# Fitting a minibinder to a grapevine Yippee domain

An exposed β-sheet poses a double chemical problem. Its edges offer backbone groups that need well-aligned hydrogen-bond partners, while its face presents oily side chains bordered by charges. Here that surface belonged to a Yippee domain-containing protein from Vitis vinifera, and the binder was a 63-residue minibinder. All structures and effects below came from computational prediction, and nothing was measured in a laboratory.

Target sequence: MGRIFVVEFERNSETMFFCCGSCGTGIAHRDKLAASFTSPDDPGIKIHHFDEIKNVVIGGPSTEVAALSQDMVVAADINCVTCNNLLGWKFLHFNSIPIETINQIVLVPAELKLWNGTEMVDATTI

Starting binder: MEEIYTVIQAFRNKKTGRRVVVALIIRGKTYEEVKARARRVIERMERRGYEVIRSNIFYRKEQ

Predicted structure:
């Protein structure tokens, strides 16, 4: 028997949420998407900031990084709880970094799918 | 409108194989300045025995 607990996301006409693109596990409701960042050189490459996500495993910070630079934000991996696919990063506290960036969750839409109320589509469309 | 840059870089320690990910949050700079800073971080890490796996720069306008 597995010890993994997964929060269910209902697929119906009233719900919109992002899922792991590899296994379909629900990750975050659409209304928790707070901001998007795009690559200046390739606008199809994005990251999404979410206020809240589910069904993930978040790694610990590396003490190795803490010794390397005072101006860096340490990031922990965010993996799908079901299939362990890497979905993005959680930014952790580090010296001199504004409080508003602490615990910020960023996911890569290329690793996600979106339930749009009717069907599953590529999450890169938003 | 102010542009906010997020640089996300992944490195691997050549001796131990350990992976580390760092980010830089940069305001008030040009994209060229951000690229230069990202390159300097990579060069510093390489001198310390790491290899770069990924380096990406993202931006958004202040909301």
């Amino acid at each position: 028997m597995g010890r993994i607990f997964v929060v269910e996301f209902e697929r119906n006409s009233e719900t919109m949420f992002f899922c792991c693109g590899s296994c379909g596990t629900g990750i975050a409701h659409r209304d928790k998407l707070a901001a998007s960042f795009t690559s200046p050189d390739d606008p199809g490459i994005k990251i999404h900031h979410f206020d809240e996500i589910k069904n993930v495993v978040i790694g610990g910070p590396s003490t190795e990084v803490a010794a390397l630079s005072q101006d860096m934000v340490v990031a922990a991996d965010i993996n799908c709880v079901t299939c362990n696919n890497l979905l993005g990063w959680k930014f952790l506290h580090f010296n001199s970094i504004p409080i508003e960036t602490i615990n910020q969750i960023v996911l890569v839409p290329a690793e996600l799918k979106l339930w749009n109320g009717t069907e599953m589509v590529d999450a890169t469309t938003i | 409108m102010e542009e906010i840059y997020t640089v996300i870089q992944a490195f691997r320690n050549k001796k131990t194989g350990r992976r580390v990910v760092v980010a830089l949050i940069i305001r008030g700079k040009t994209y060229e300045e951000v690229k230069a800073r990202a390159r300097r971080v990579i060069e510093r890490m390489e001198r310390r025995g790491y290899e770069v796996i990924r380096s990406n720069i993202f931006y958004r306008k202040e909301q």

In the starting model, the binder's second strand paired with target V73 and A75, and its third with target T38. Its first strand lay against target F37, W89 and F91, and its helix reached target L68 and M72. Each variant was compared with the baseline, the best design up to that point. All replacements were in the binder.

## N13R and R37Y

Predicted affinity decreased with N13R and R37Y. Binder R13 turned a hydrogen bond with target E64 into a salt bridge, but Y37 gave up arginine's marginal contact with target D71. Binder L24 and V41 also lost touch with target M72, which may have outweighed the new charge pair.

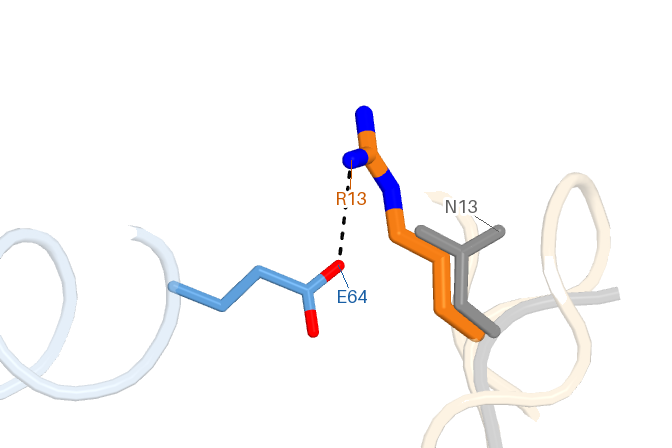
N13R beside target E64, with the old side chain gray, the new one orange and target residues blue. Here and below, any dashes link polar atoms that lie close in one sampled model; the description keeps to bonds found in a majority of the models.

## I8V and R37Q

The variant carrying I8V and R37Q was predicted to bind more weakly. One carbon shorter than isoleucine, binder V8 still reached target W89 but no longer F91. Binder Q37 lacked the charge to attract target D71. Either loss could have mattered.

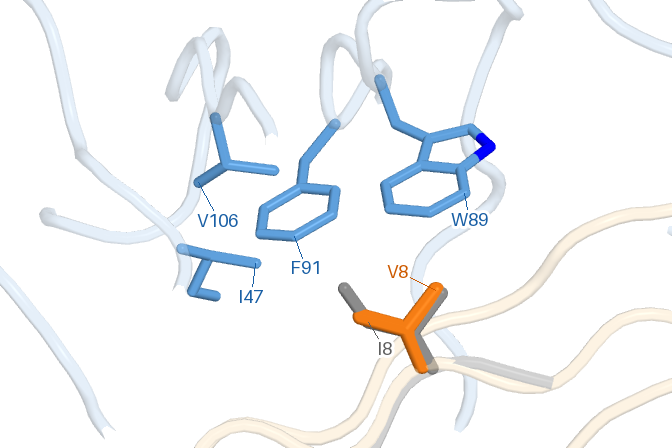
I8V among target I47, W89, F91 and V106.

## Y59I and R60K

With Y59I and R60K, the modelled interface improved, and both were carried forward. Binder I59 kept the backbone hydrogen bond to target T38 and the contact with P40, while K60 held target F37 but released A35. Binder K61 gained a backbone bond to target S36. Isoleucine favors β-strands and may have helped extend the pairing.

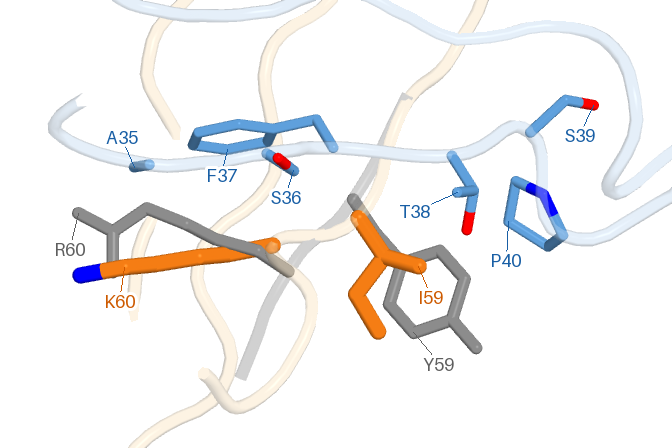
Y59I and R60K along target A35 through P40.

## I8V and I25L

Combining I8V with I25L was predicted to be severely damaging. Binder V8 touched target W89 and F91, where isoleucine had touched I47 and W89 in this baseline. Binder L25 lost a faint contact with target F91. These small shifts did not explain so large a drop.

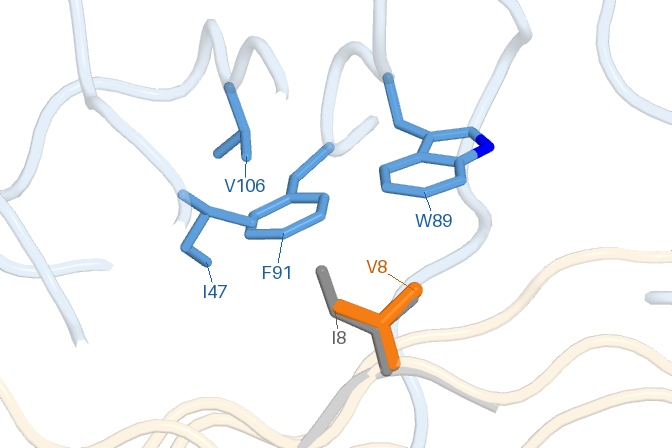
I8V with target I47, W89, F91 and V106.

## A23L and R44Y

A23L with R44Y lowered predicted affinity sharply. Binder L23 retained alanine's backbone bond to target V73 and contact with F91, but binder T6 lost F91, possibly through crowding. On the helix, binder Y44 leaned against target M72 and gave up arginine's salt bridge with D71.

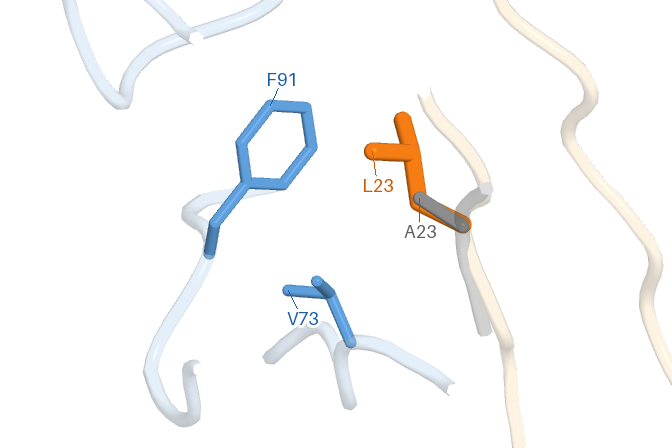
A23L next to target V73 and F91.

## R48H and K61E

The pair R48H and K61E was predicted to bind more tightly and entered the baseline. Binder K61 had placed a positive charge near target K46; glutamate replaced that repulsion with a salt bridge and added contact with target F37. Binder H48 settled against target L68, which arginine had only grazed. Both were plausible contributors.

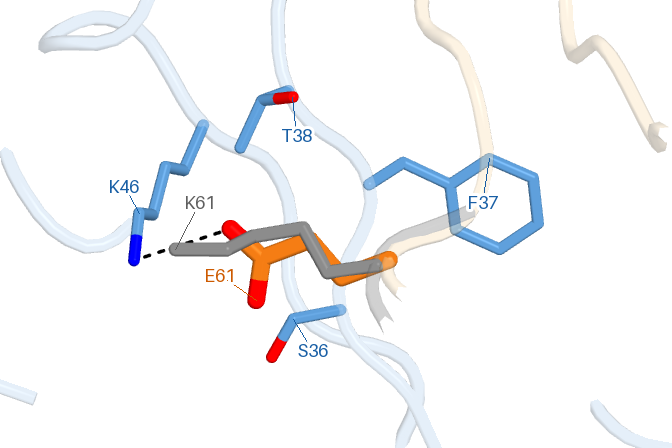
K61E near target S36, F37, T38 and K46.

## F58H and E61N

Predicted affinity held steady with F58H and E61N, which were not retained. Binder F58 had spanned target F37, T38, S39, I45, K46 and I47, whereas histidine reached only F37 and I47. Binder N61 exchanged the salt bridge with target K46 for hydrogen bonds to target T38, perhaps offsetting the losses.

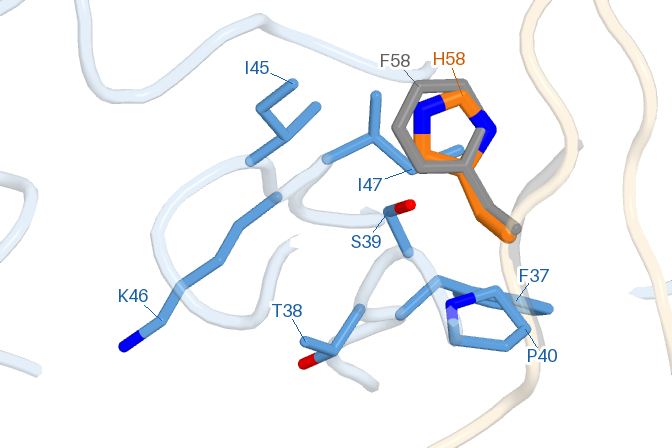
F58H facing target F37 through P40 and I45 through I47.

## V22M, H48F, I59S and K60W

The modelled interface deteriorated greatly with V22M, H48F, I59S and K60W. Binder M22 added target S69, W60 added target A35, and F48 stayed on target L68. Binder S59 kept its backbone bond to target T38 but lost its other contact there, and the salt bridge from binder E61 to target K46 disappeared. Serine's weaker strand preference may have loosened this edge.

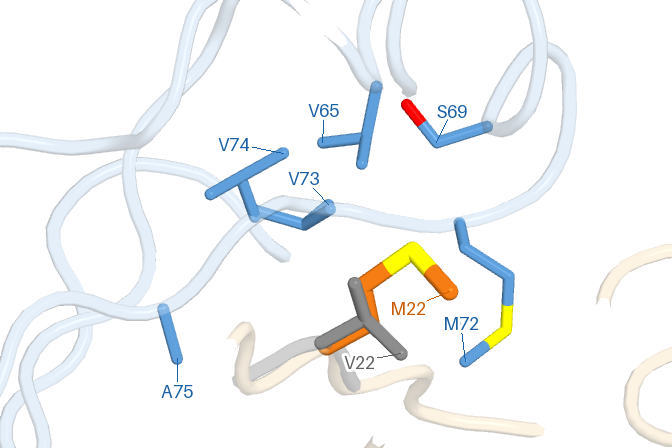
V22M near target V65, S69 and M72 through A75.

## R27D and E61L

Weaker binding was predicted for R27D with E61L. Binder L61 preserved the contacts with target S36, F37 and T38 but could offer neither glutamate's salt bridge nor asparagine's side-chain hydrogen bonds. Binder D27 lost arginine's tenuous contact with target E100 and T101, and its negative charge was probably a poor match for E100.

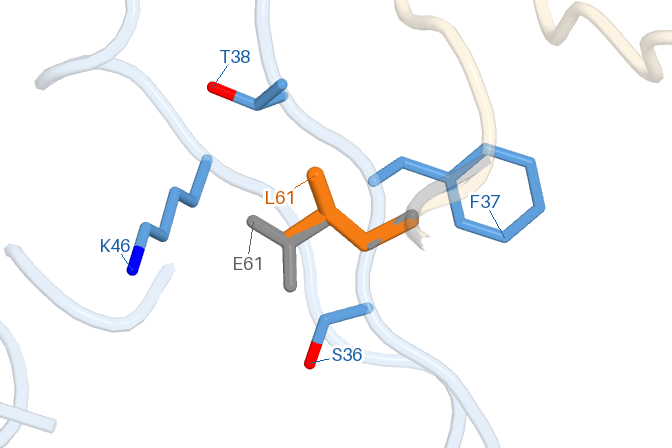
E61L beside target S36, F37, T38 and K46.

## T6V and V20Y

T6V and V20Y were predicted to be tolerated, with no advantage over the baseline. Binder V6 kept target F37 and I47 but lost F91. Binder Y20 reached target S62 and hydrogen-bonded to E64, while binder R18 lost its salt bridge to that same glutamate. Gains and losses apparently balanced.

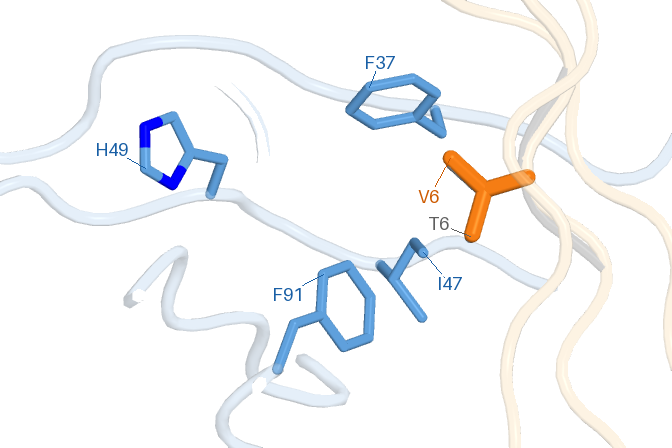
T6V among target F37, I47, H49 and F91.

## R44P and F58N

Predicted affinity fell steeply with R44P and F58N. Binder R44 had bonded to target D71 and the backbone of L68; proline did neither and may have distorted the helix. Binder N58 gained a hydrogen bond to the backbone of target S39 but lost I45 and K46. Histidine had also lost those in a tolerated variant, so that loss alone seemed an insufficient explanation.

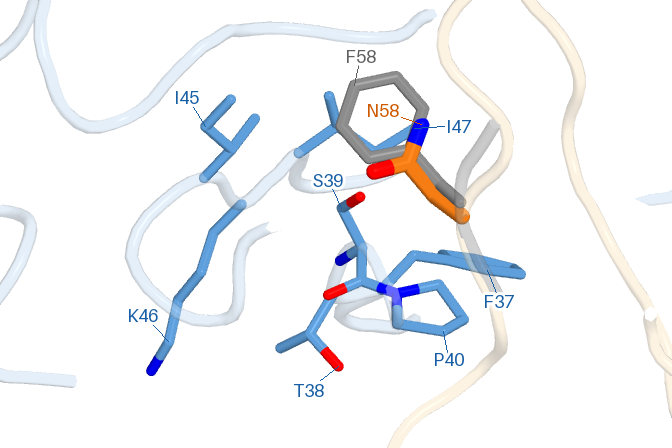
F58N opposite target F37 through P40 and I45 through I47.

## V22F and H48Y

V22F with H48Y left predicted affinity essentially unchanged, and the baseline stood. Binder F22 spread beyond target M72 to V65, S69 and V74, and Y48 remained on target L68. Binder Y50, however, lost its close contacts with target E64 and V65. There appeared to be room for larger rings, but no net benefit.

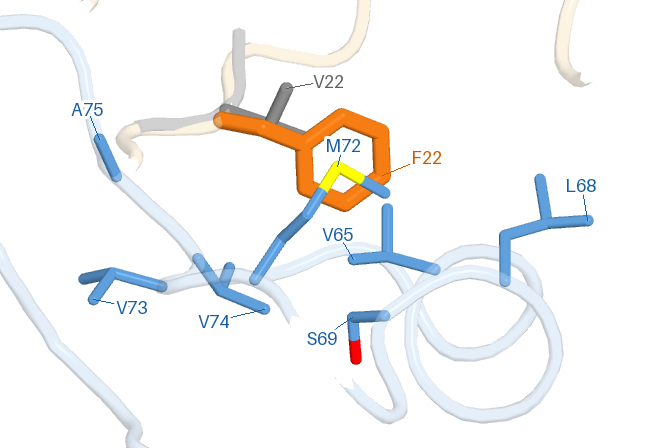
V22F amid target V65, L68, S69 and M72 through A75.

## I4N and I8W

The variant with I4N and I8W was predicted to bind far more weakly. Polar N4 on the binder abandoned target F37. Binder W8 kept target W89 and reached I47 and V106 but lost F91, while binder T6 lost F37, I47 and F91. The bulky indole may have propped the first strand away from the sheet.

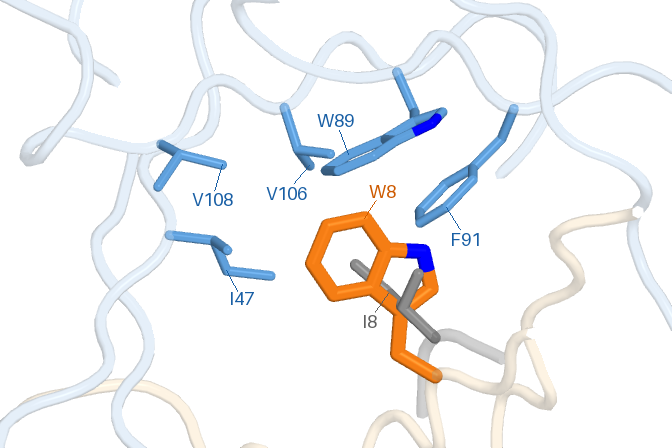
I8W among target I47, W89, F91, V106 and V108.

## Y5L and Y31V

Y5L and Y31V together were predicted to be highly damaging. Binder Y31 had rested against target P40 and D41 and hydrogen-bonded to the latter; valine had neither the reach nor the hydroxyl. Binder L5 lost tyrosine's light touch on target F37 and P40. A new salt bridge from binder K35 to target D41 evidently did not compensate.

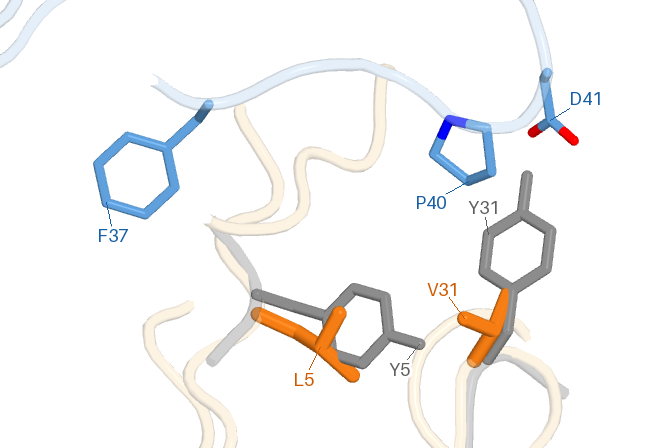
Y31V and Y5L near target F37, P40 and D41.

## Y50L and I59V

The modelled interface was about as good with Y50L and I59V, so neither was adopted. Binder L50 lost tyrosine's hydrogen bond to target E64 and contact with V65, but binder N13 bonded to E64 instead. Binder V59, β-branched like isoleucine, maintained the backbone bond to target T38 and the contact with P40.

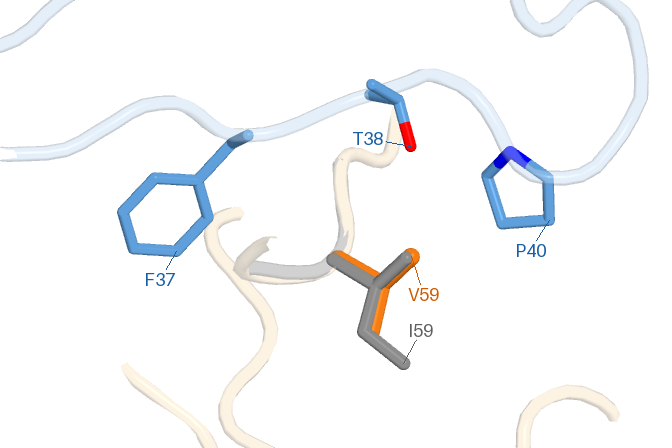
I59V alongside target F37, T38 and P40.

## A23M and L24F

A23M and L24F decreased predicted affinity. Binder M23 kept its contacts with target V73 and F91, and F24 stayed on target M72. As in the A23L variant, binder T6 lost target F91, suggesting that a larger side chain at binder position 23 displaced its neighbor.

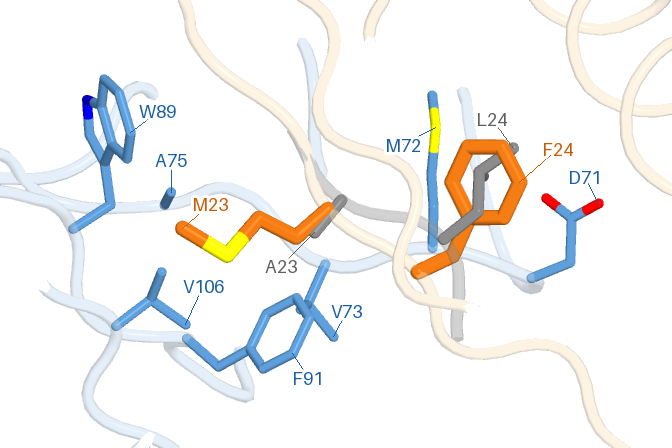
A23M and L24F near target D71, M72, V73, A75, W89 and F91.

## I4M, V21I, V22E and F58V

Predicted binding was far weaker with I4M, V21I, V22E and F58V, and the complex could not be modelled reliably. In the baseline, binder I4 had touched target F37, V21 had met A75 and W89, V22 had met M72, and F58 had covered the patch around I47. Adding a charge near methionine and removing the ring were possible causes, but the new contacts were unknown.

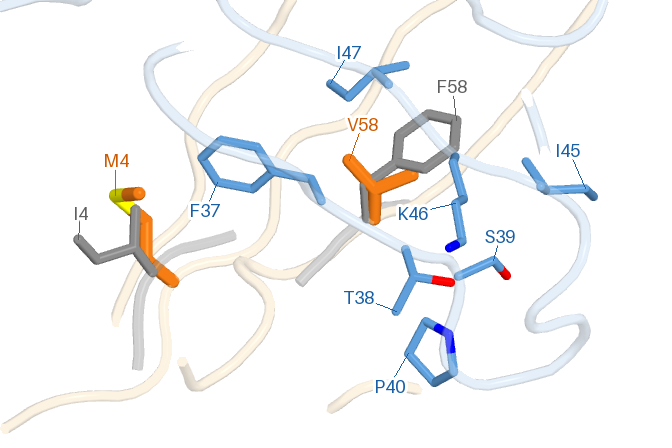
F58V and I4M with target F37 through P40 and I45 through I47.

## I8L, L24F, F58L and K60I

I8L, L24F, F58L and K60I brought a large decrease in predicted affinity, with no dependable placement of the binder. The original residues had contacted target W89 and F91, M72, the I47 patch and F37, respectively. Every replacement was hydrophobic, suggesting that oiliness could not substitute for shape.

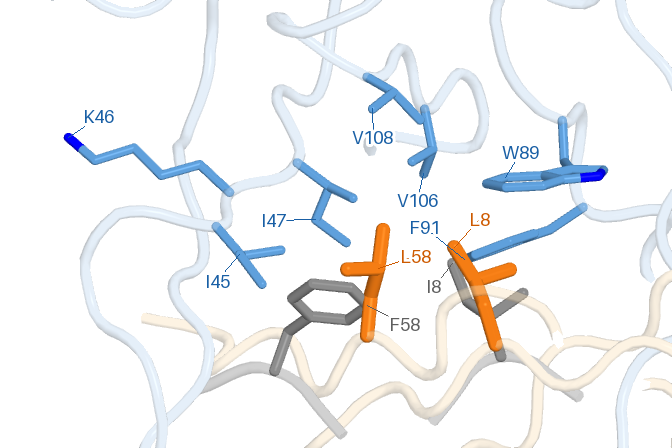
F58L and I8L laid onto the earlier design's pose, with target I45, K46, I47, W89 and F91.

## I4L, Y5W, T6I and V41A

Predicted affinity increased with I4L, Y5W, T6I and V41A, and all were kept. Binder I6 met target F37, I47 and F91 as threonine had, but with a wholly nonpolar side chain that probably suited them better. Binder L4 stayed on target F37, and W5 made firmer contact with target P40. Binder A41 drew back from target M72, while binder R37 gained a salt bridge to target D71. No replacement's share could be isolated.

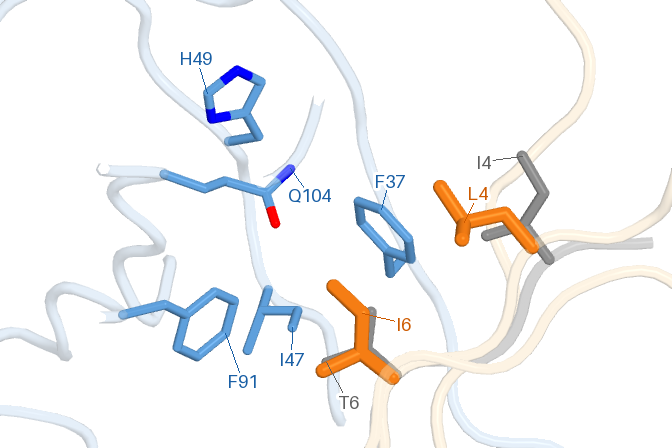
T6I and I4L near target F37, I47, H49, F91 and Q104.

## What the predictions favor at this site

The best design combined I4L, Y5W, T6I, V41A, R48H, Y59I, R60K and K61E. It was predicted to bind far more tightly than the starting design, through a confidently modelled interface.

Final binder: MEELWIVIQAFRNKKTGRRVVVALIIRGKTYEEVKARARRAIERMERHGYEVIRSNIFIKEEQ

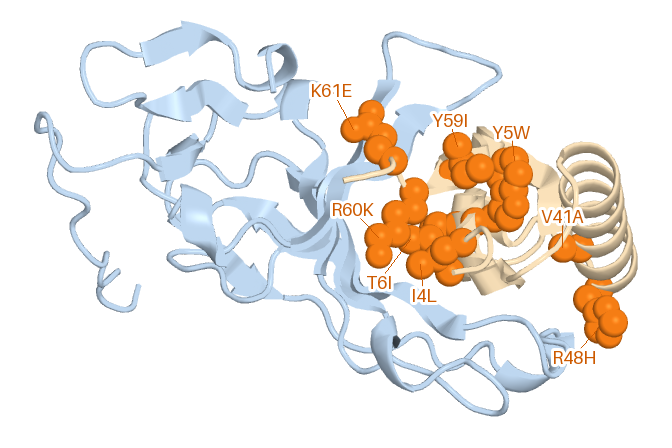
The final complex, with the target pale blue, the binder pale orange and side chains that differ from the start as orange spheres.

The predictions favored backbone pairing on both flanks: binder positions 21 and 23 with target A75 and V73, and binder 59 and 61 with target T38 and S36. Isoleucine or valine suited binder position 59. Between these edges, target F37, I47, W89 and F91 were best met by aliphatic side chains at binder positions 4, 6, 8 and 25, a small alanine at 23 and a ring at 58.

Around the rim, the models favored glutamate at binder 61 for target K46, though asparagine was tolerated, and arginines at binder 27, 37 and 44 facing target E100 and the stretch from A67 to M72, which includes D71. Aromatics at binder 5 and 31 covered target P40, with the tyrosine also bonding to D41. Binder positions 20, 22 and 50 appeared more permissive.

Since replacements were never tested singly, the cautions remain inferences. The predictions argued against enlarging binder A23, reshaping I8, shortening Y31, putting proline in the helix, placing like charges together, or changing several nonpolar contacts at once when F58 lost its ring.